Editing a nanobody against archaeal DsrE

The target, sulfur reduction protein DsrE: MTKLLYVIISGQEAEEKFDIALISAIRMVENKRVEKMKILFFGRSELLVARATGDRAEKIRKLIQLGVIDSACTMVAKNFNIEEELKVRGVPLEGYGTRLATLLDEGYVPLSF

The starting nanobody: EVQLVESGGGLVQAGGSLRLSCAASGRTDSIVMMGWFRQAPGKERTFVARIIWVNDNTYYADSVKGRFTISRDNAKNTVYLQMNSLKPEDTAIYYCAADVLGASNPFFDYWGQGTQVTVSS

Predicted starting complex, target first:
Amino acid sequence: MTKLLYVIISGQEAEEKFDIALISAIRMVENKRVEKMKILFFGRSELLVARATGDRAEKIRKLIQLGVIDSACTMVAKNFNIEEELKVRGVPLEGYGTRLATLLDEGYVPLSF
Amino acid sequence: EVQLVESGGGLVQAGGSLRLSCAASGRTDSIVMMGWFRQAPGKERTFVARIIWVNDNTYYADSVKGRFTISRDNAKNTVYLQMNSLKPEDTAIYYCAADVLGASNPFFDYWGQGTQVTVSS
């Protein structure tokens, strides 16, 4: 079975794409369609995570419970001044390039949103 | 519903240590993460530390990093805050908080009653 990596980049300019990525990730894990799942947030998607309310916040909370959120990019979070918001919410900050390379080396198949 | 009960607060001299505990009960299978916040007299409640339940990932406020350690008992629904090298500035009411599935707020919807920590010089 596949190790699946979602790289979620879409932000406010493409909120439907962002939200579909969250919905799809939950379904892939709960329906046991993949061996492992990881999510990297990179770019404007990090703002949507930091400012999530309502249903979006609940889905992020669910993904944290499922243990599939790997990290958001530290430099992007700094540039948007949302480091604390992400970390407190349970989204670790890491270097995007380092984490992407590591997950690919571990055999994760990437899909971007 | 989740209920949170803190314990372990008290009076301690500067440089000393205390260990706070927070026992969770009720619908504990819905807990996503737990954490500690504190409120000094006349000030806003501020973040101290949190731990993600599924993988024990931790995060600390800069003011306590290296002095405080958040942990949990894998067999219990209990989170701890080990506070070392205490300073008078750490004097506050310490609140345990939980972020749970189905909560109405964006995060940290459940709070304990608080436990007083007083650090004398």

Numbering is sequential along each chain, not by antibody convention. The site is a largely helical patch of the target, where charged E58, R61, K62, K87 and R89 lie among nonpolar I64 and V88. Every structure and effect reported here is computed, not measured.

Each variant is compared with the parent sequence, the best so far. Edited positions are the binder's, and the residues they touch are the target's.

Q: Position 54 (CDR2) rests on G67; in CDR3, 99 salt-bridges R61 and 101 packs against R61, K62 and Q65. Do V to M at position 54, D to K at 99 and L to W at 101 make the predicted association less stable?

A: Yes, much less. No reliable pose emerges. Lysine may repel R61, though the edits cannot be separated.

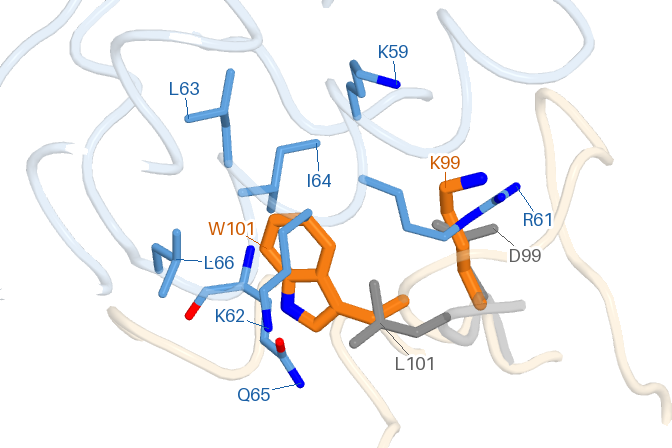
L101W and D99K overlaid on the parent's pose near R61, K62 and Q65, with old side chains gray, new ones orange and target residues blue. These views use one predicted model apiece and draw its polar contacts as dashes; the description keeps to bonds found in a majority of the models.

Q: In CDR3, positions 100 and 103 graze R61, 103 also grazes E58, and 106 hydrogen-bonds R61 through backbone. Up, down or flat: how do V to F at position 100, A to D at 103 and P to E at 106 affect predicted binding?

A: Sharply down, with no dependable pose. Added acids near E58 may be unwelcome.

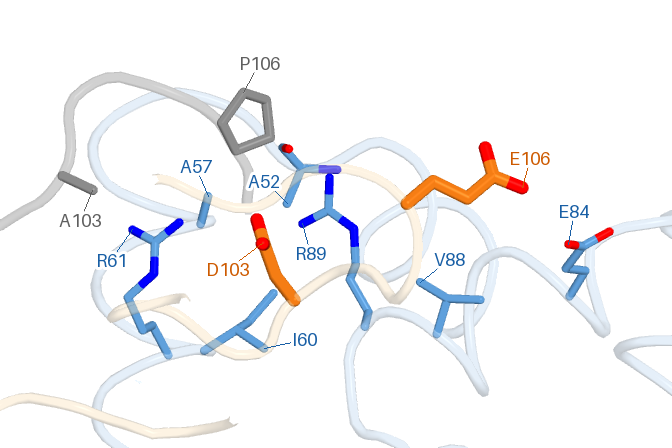
A103D and P106E overlaid on the parent's pose near A57 and R61.

Q: Position 53 (CDR2) has no steady contact, 105 makes a backbone hydrogen bond with R61, and 108 brushes V88. With W to F at position 53, N to S at 105 and F to Y at 108, would predicted binding remain the same?

A: No, it would increase, and this becomes the parent sequence. Binder Y108 packs against V88 and hydrogen-bonds its backbone, plausibly through the added hydroxyl. Binder F107 shifts from V88 to A57, while backbone bonds from 29, 105 and 106 disappear.

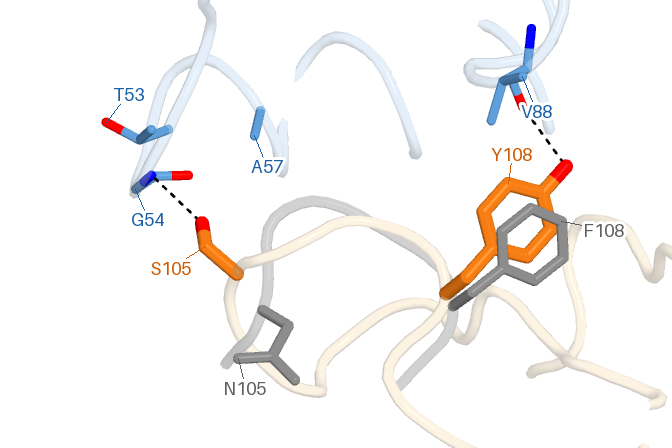
N105S and F108Y near G54, A57 and V88.

Q: Position 52 (CDR2) packs against I64 and G90, 100 grazes R61, and 105 grazes A57. Do I to F at position 52, V to T at 100 and S to G at 105 gain predicted affinity?

A: No, they reduce it greatly, leaving no trustworthy pose. The ring at 52 may be too bulky.

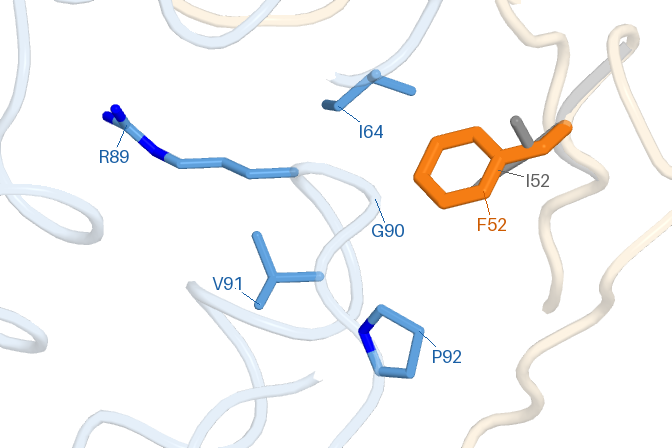
I52F overlaid on the parent's pose near I64 and G90.

Q: Position 99 pairs with R61, 105 grazes A57, and 108 holds V88. Do D to H at position 99, S to D at 105 and Y to I at 108 destabilize the modelled association?

A: Yes, severely, and the pose is uncertain. Losing both the acid and the hydroxyl probably removes useful anchors.

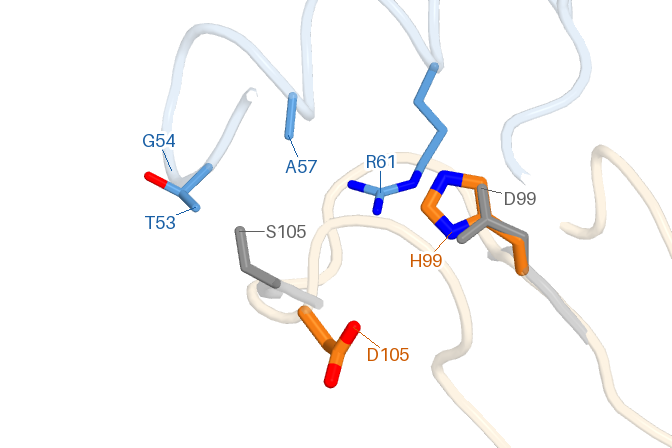
D99H and S105D overlaid on the parent's pose near A57 and R61.

Q: Position 50 (CDR2) hydrogen-bonds the K87 backbone, 102 bonds to E58 through backbone, and 106 grazes R61. Does predicted binding go up, down or flat with R to G at position 50, G to E at 102 and P to N at 106?

A: Flat, so the parent sequence stays. Positions 50 and 102 lose their contacts, perhaps offset as 106 bonds to R61 and binder framework F47 reaches E84 and K87.

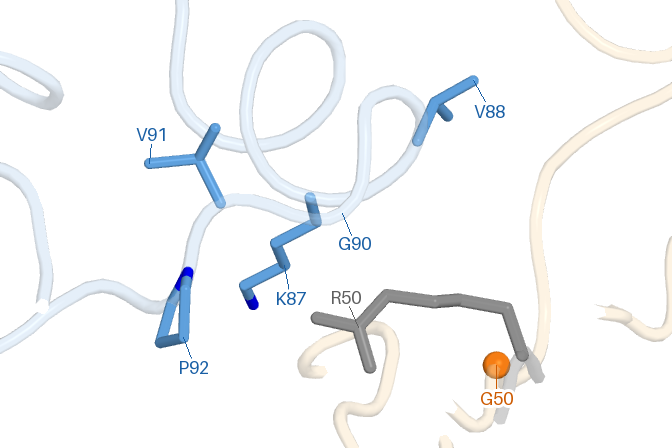
R50G near K87 and G90.

Q: Position 59 (CDR2) packs against K87, while 104 and 106 skim R61. Would predicted binding stay the same with Y to I at position 59, S to G at 104 and P to G at 106?

A: No, it would rise, and all three edits carry forward. Binder I59 still meets K87, G106 makes a backbone bond with R61, and S105 makes one with target G54. The glycines may let CDR3 settle closer.

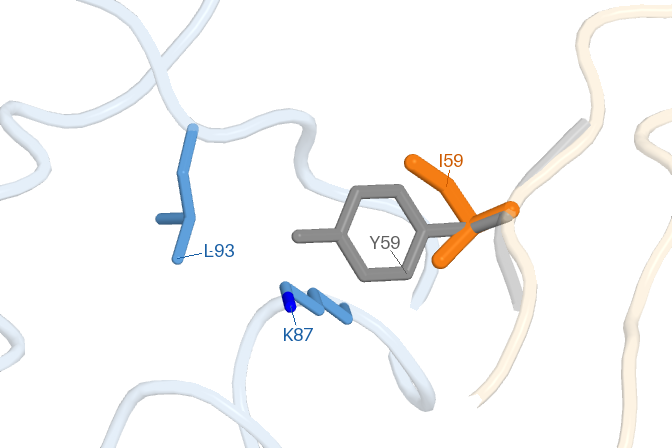
Y59I near K87.

Q: Position 50 touches K87 and G90, 99 pairs with R61, and 101 covers R61, K62 and Q65. Do R to K at position 50, D to E at 99 and L to P at 101 improve predicted affinity?

A: No, it falls steeply. Lysine bonds to the V88 and R89 backbone instead, the salt bridge vanishes, and proline keeps only Q65. Conserving charge seems insufficient when packing also changes.

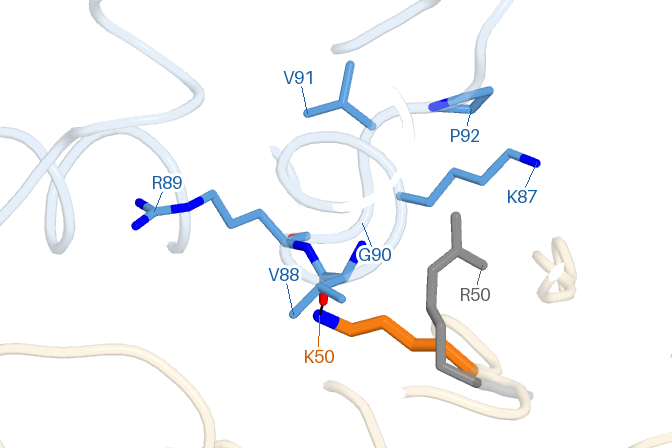
R50K near K87, V88 and R89.

Q: Position 100 grazes R61, 101 packs against R61, K62 and Q65, and 106 bonds to R61. Do V to I at position 100, L to H at 101 and G to R at 106 make the computed association less stable?

A: Yes, far less, despite new backbone bonds to R61. Histidine loses the R61 packing, and arginine adds a possibly unfavorable like charge.

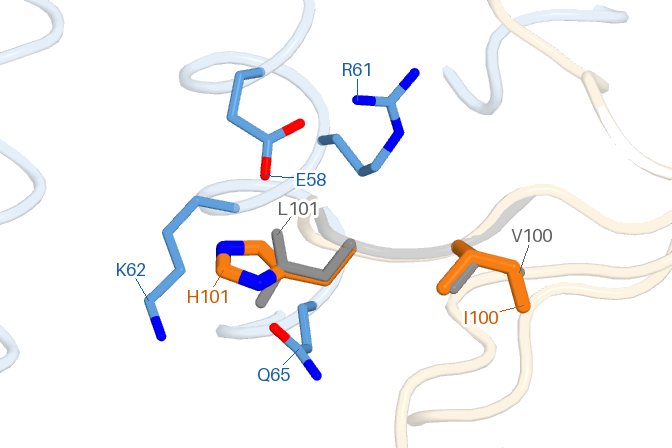
L101H and V100I near R61, K62 and Q65.

Q: Position 32 (CDR1) packs against R61, I64 and Q65, 50 bonds to K87, and 101 spans R61, K62 and Q65. Up, down or flat for predicted binding: V to Q at position 32, R to Q at 50 and L to Y at 101?

A: Far down. Tyrosine keeps leucine's partners and position 50 keeps its bond, but binder Q32 trades its packing for a hydrogen bond to the R61 backbone. Nonpolar cover probably suits that spot better.

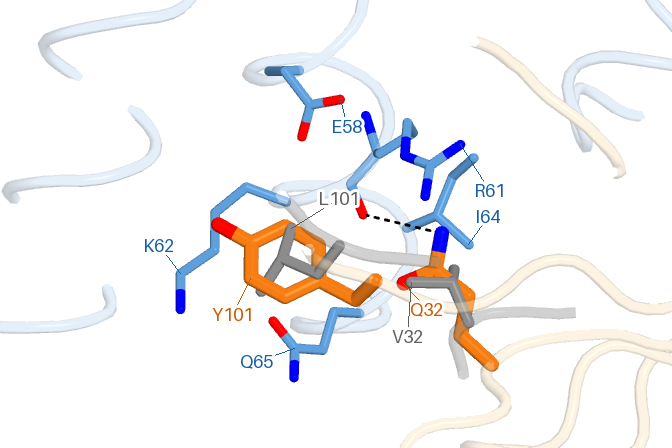
L101Y and V32Q near R61, I64 and Q65.

Q: Positions 32 and 101 both pack against R61 and Q65, and 102 bonds to E58. With V to Y at position 32, L to Y at 101 and G to K at 102, would predicted binding be unchanged?

A: No, it would plummet. Both rings pack, but the E58 bond and binder D99's salt bridge disappear, suggesting crowding around R61.

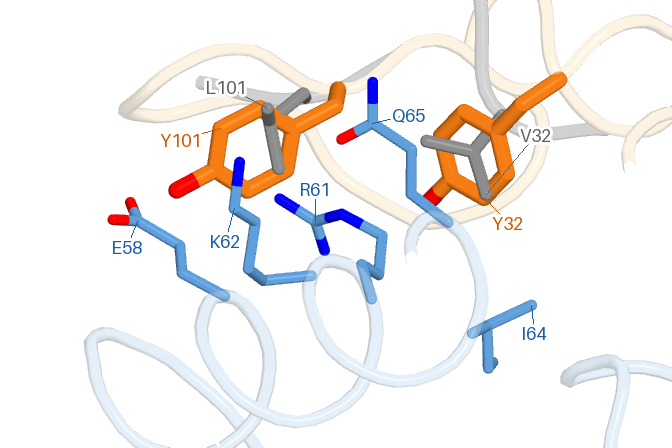
L101Y and V32Y near R61 and Q65.

Q: Position 59 packs against K87; 56 (CDR2) and 109 (CDR3) have no steady contact. Are D to G at position 56, I to Y at 59 and D to G at 109 a predicted gain in affinity?

A: Yes, and this becomes the parent sequence. The restored tyrosine reaches both K87 and V88, which may help. Neither glycine makes steady contact, so their role is unexplained.

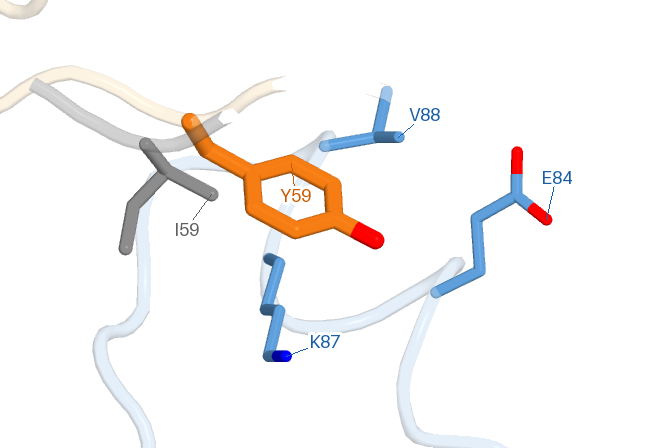
I59Y near K87 and V88.

Q: Position 101 covers R61, K62 and Q65, 102 bonds to E58, and 105 brushes T53 and G54. Do L to T at position 101, G to L at 102 and S to W at 105 loosen the predicted association?

A: Yes, greatly. Threonine keeps only Q65, the E58 bond goes, and tryptophan merely skims the surface. Lost packing at 101 probably contributes.

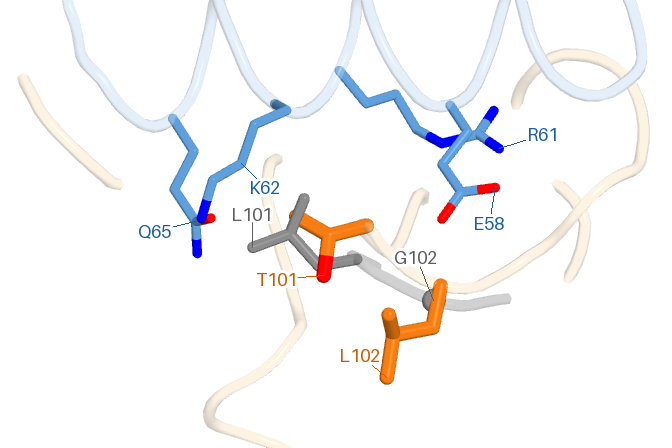
L101T and G102L near E58, R61 and Q65.

Q: Position 33 (CDR1) packs against R89 and G90, 54 grazes I64, Q65 and G67, and 107 packs against A57, I60 and R89. Up, down or flat: how do M to V at position 33, V to L at 54 and F to V at 107 affect computed binding?

A: Down. Binder V33 just brushes R89, and V107 loses A57 and I60. Both valines seem too short.

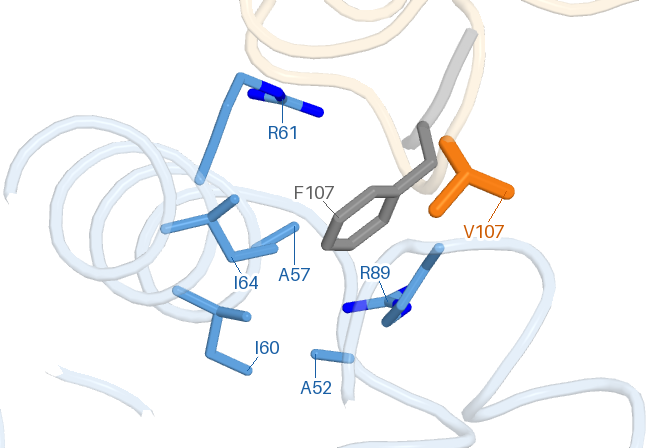
F107V near A57, I60 and R89.

Q: Position 50 bonds to K87, 107 lies against A57, I60 and R89, and 108 holds V88. Would predicted binding hold steady with R to S at position 50, F to N at 107 and Y to S at 108?

A: No, it would drop sharply, with no credible pose. Since an earlier variant tolerates losing the arginine, the missing rings are likelier causes.

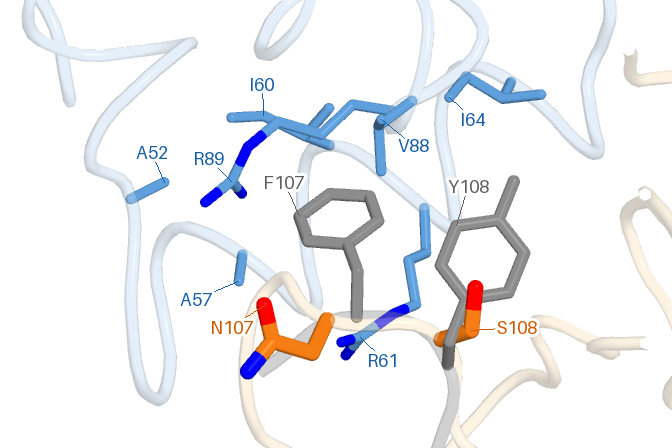
F107N and Y108S overlaid on the parent's pose near I60, V88 and R89.

Q: Position 59 covers K87 and V88, 101 covers R61, K62 and Q65, and 107 covers A57, I60 and R89. Do Y to W at position 59, L to Y at 101 and F to Q at 107 raise predicted affinity?

A: No, they reduce it. Tryptophan loses V88 and tyrosine swaps Q65 for E58. Glutamine hydrogen-bonds R89 but gives up A57 and I60, apparently a poor exchange.

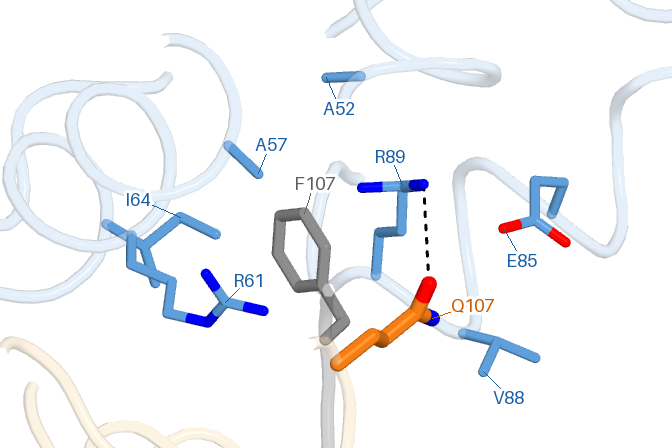
F107Q near A57 and R89.

Q: Position 52 packs against G90, 54 grazes I64, Q65 and G67, and 99 pairs with R61. Do I to V at position 52, V to G at 54 and D to E at 99 make the modelled association less stable?

A: Yes, much less. Glutamate keeps the salt bridge here, so thinner CDR2 packing may be responsible, though no variant isolates it.

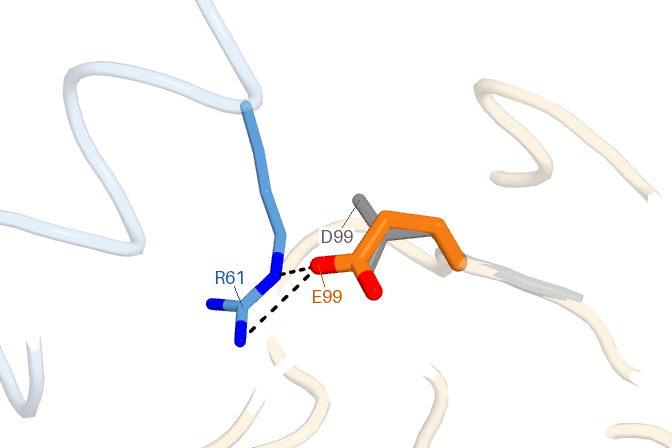
D99E near R61.

The best design, predicted with a confident interface to bind far better than the start, is: EVQLVESGGGLVQAGGSLRLSCAASGRTDSIVMMGWFRQAPGKERTFVARIIFVNGNTYYADSVKGRFTISRDNAKNTVYLQMNSLKPEDTAIYYCAADVLGAGSGFYGYWGQGTQVTVSS

It carries W to F at position 53, N to S at 105, F to Y at 108, and glycines at 56, 104, 106 and 109.

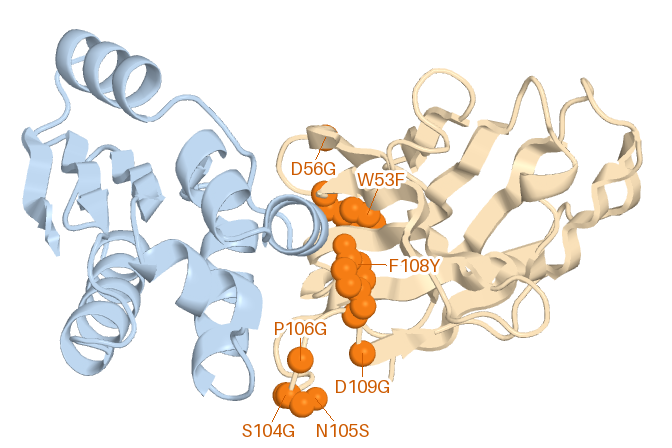
The final complex, target pale blue and binder pale orange, with changed side chains as orange spheres.

Since edits always come in groups, the preferences below are inferences. Around target R61, the predictions favor aspartate at binder position 99 and compact nonpolar side chains, V32 and L101. Every variant replacing one of these fares worse. Glycines at 102 and 106 suit backbone bonds to E58 and R61.

Elsewhere, the predictions favor binder F107 against A57, I60 and R89, Y108 bonding to V88, and Y59 across K87 and V88, with M33 and I52 covering G90. Binder R50 bonds to K87 but appears dispensable in one combination. The models argue against positive charge or extra bulk beside R61, shrinking the aromatics at 107 and 108, and trading nonpolar packing for a hydrogen bond.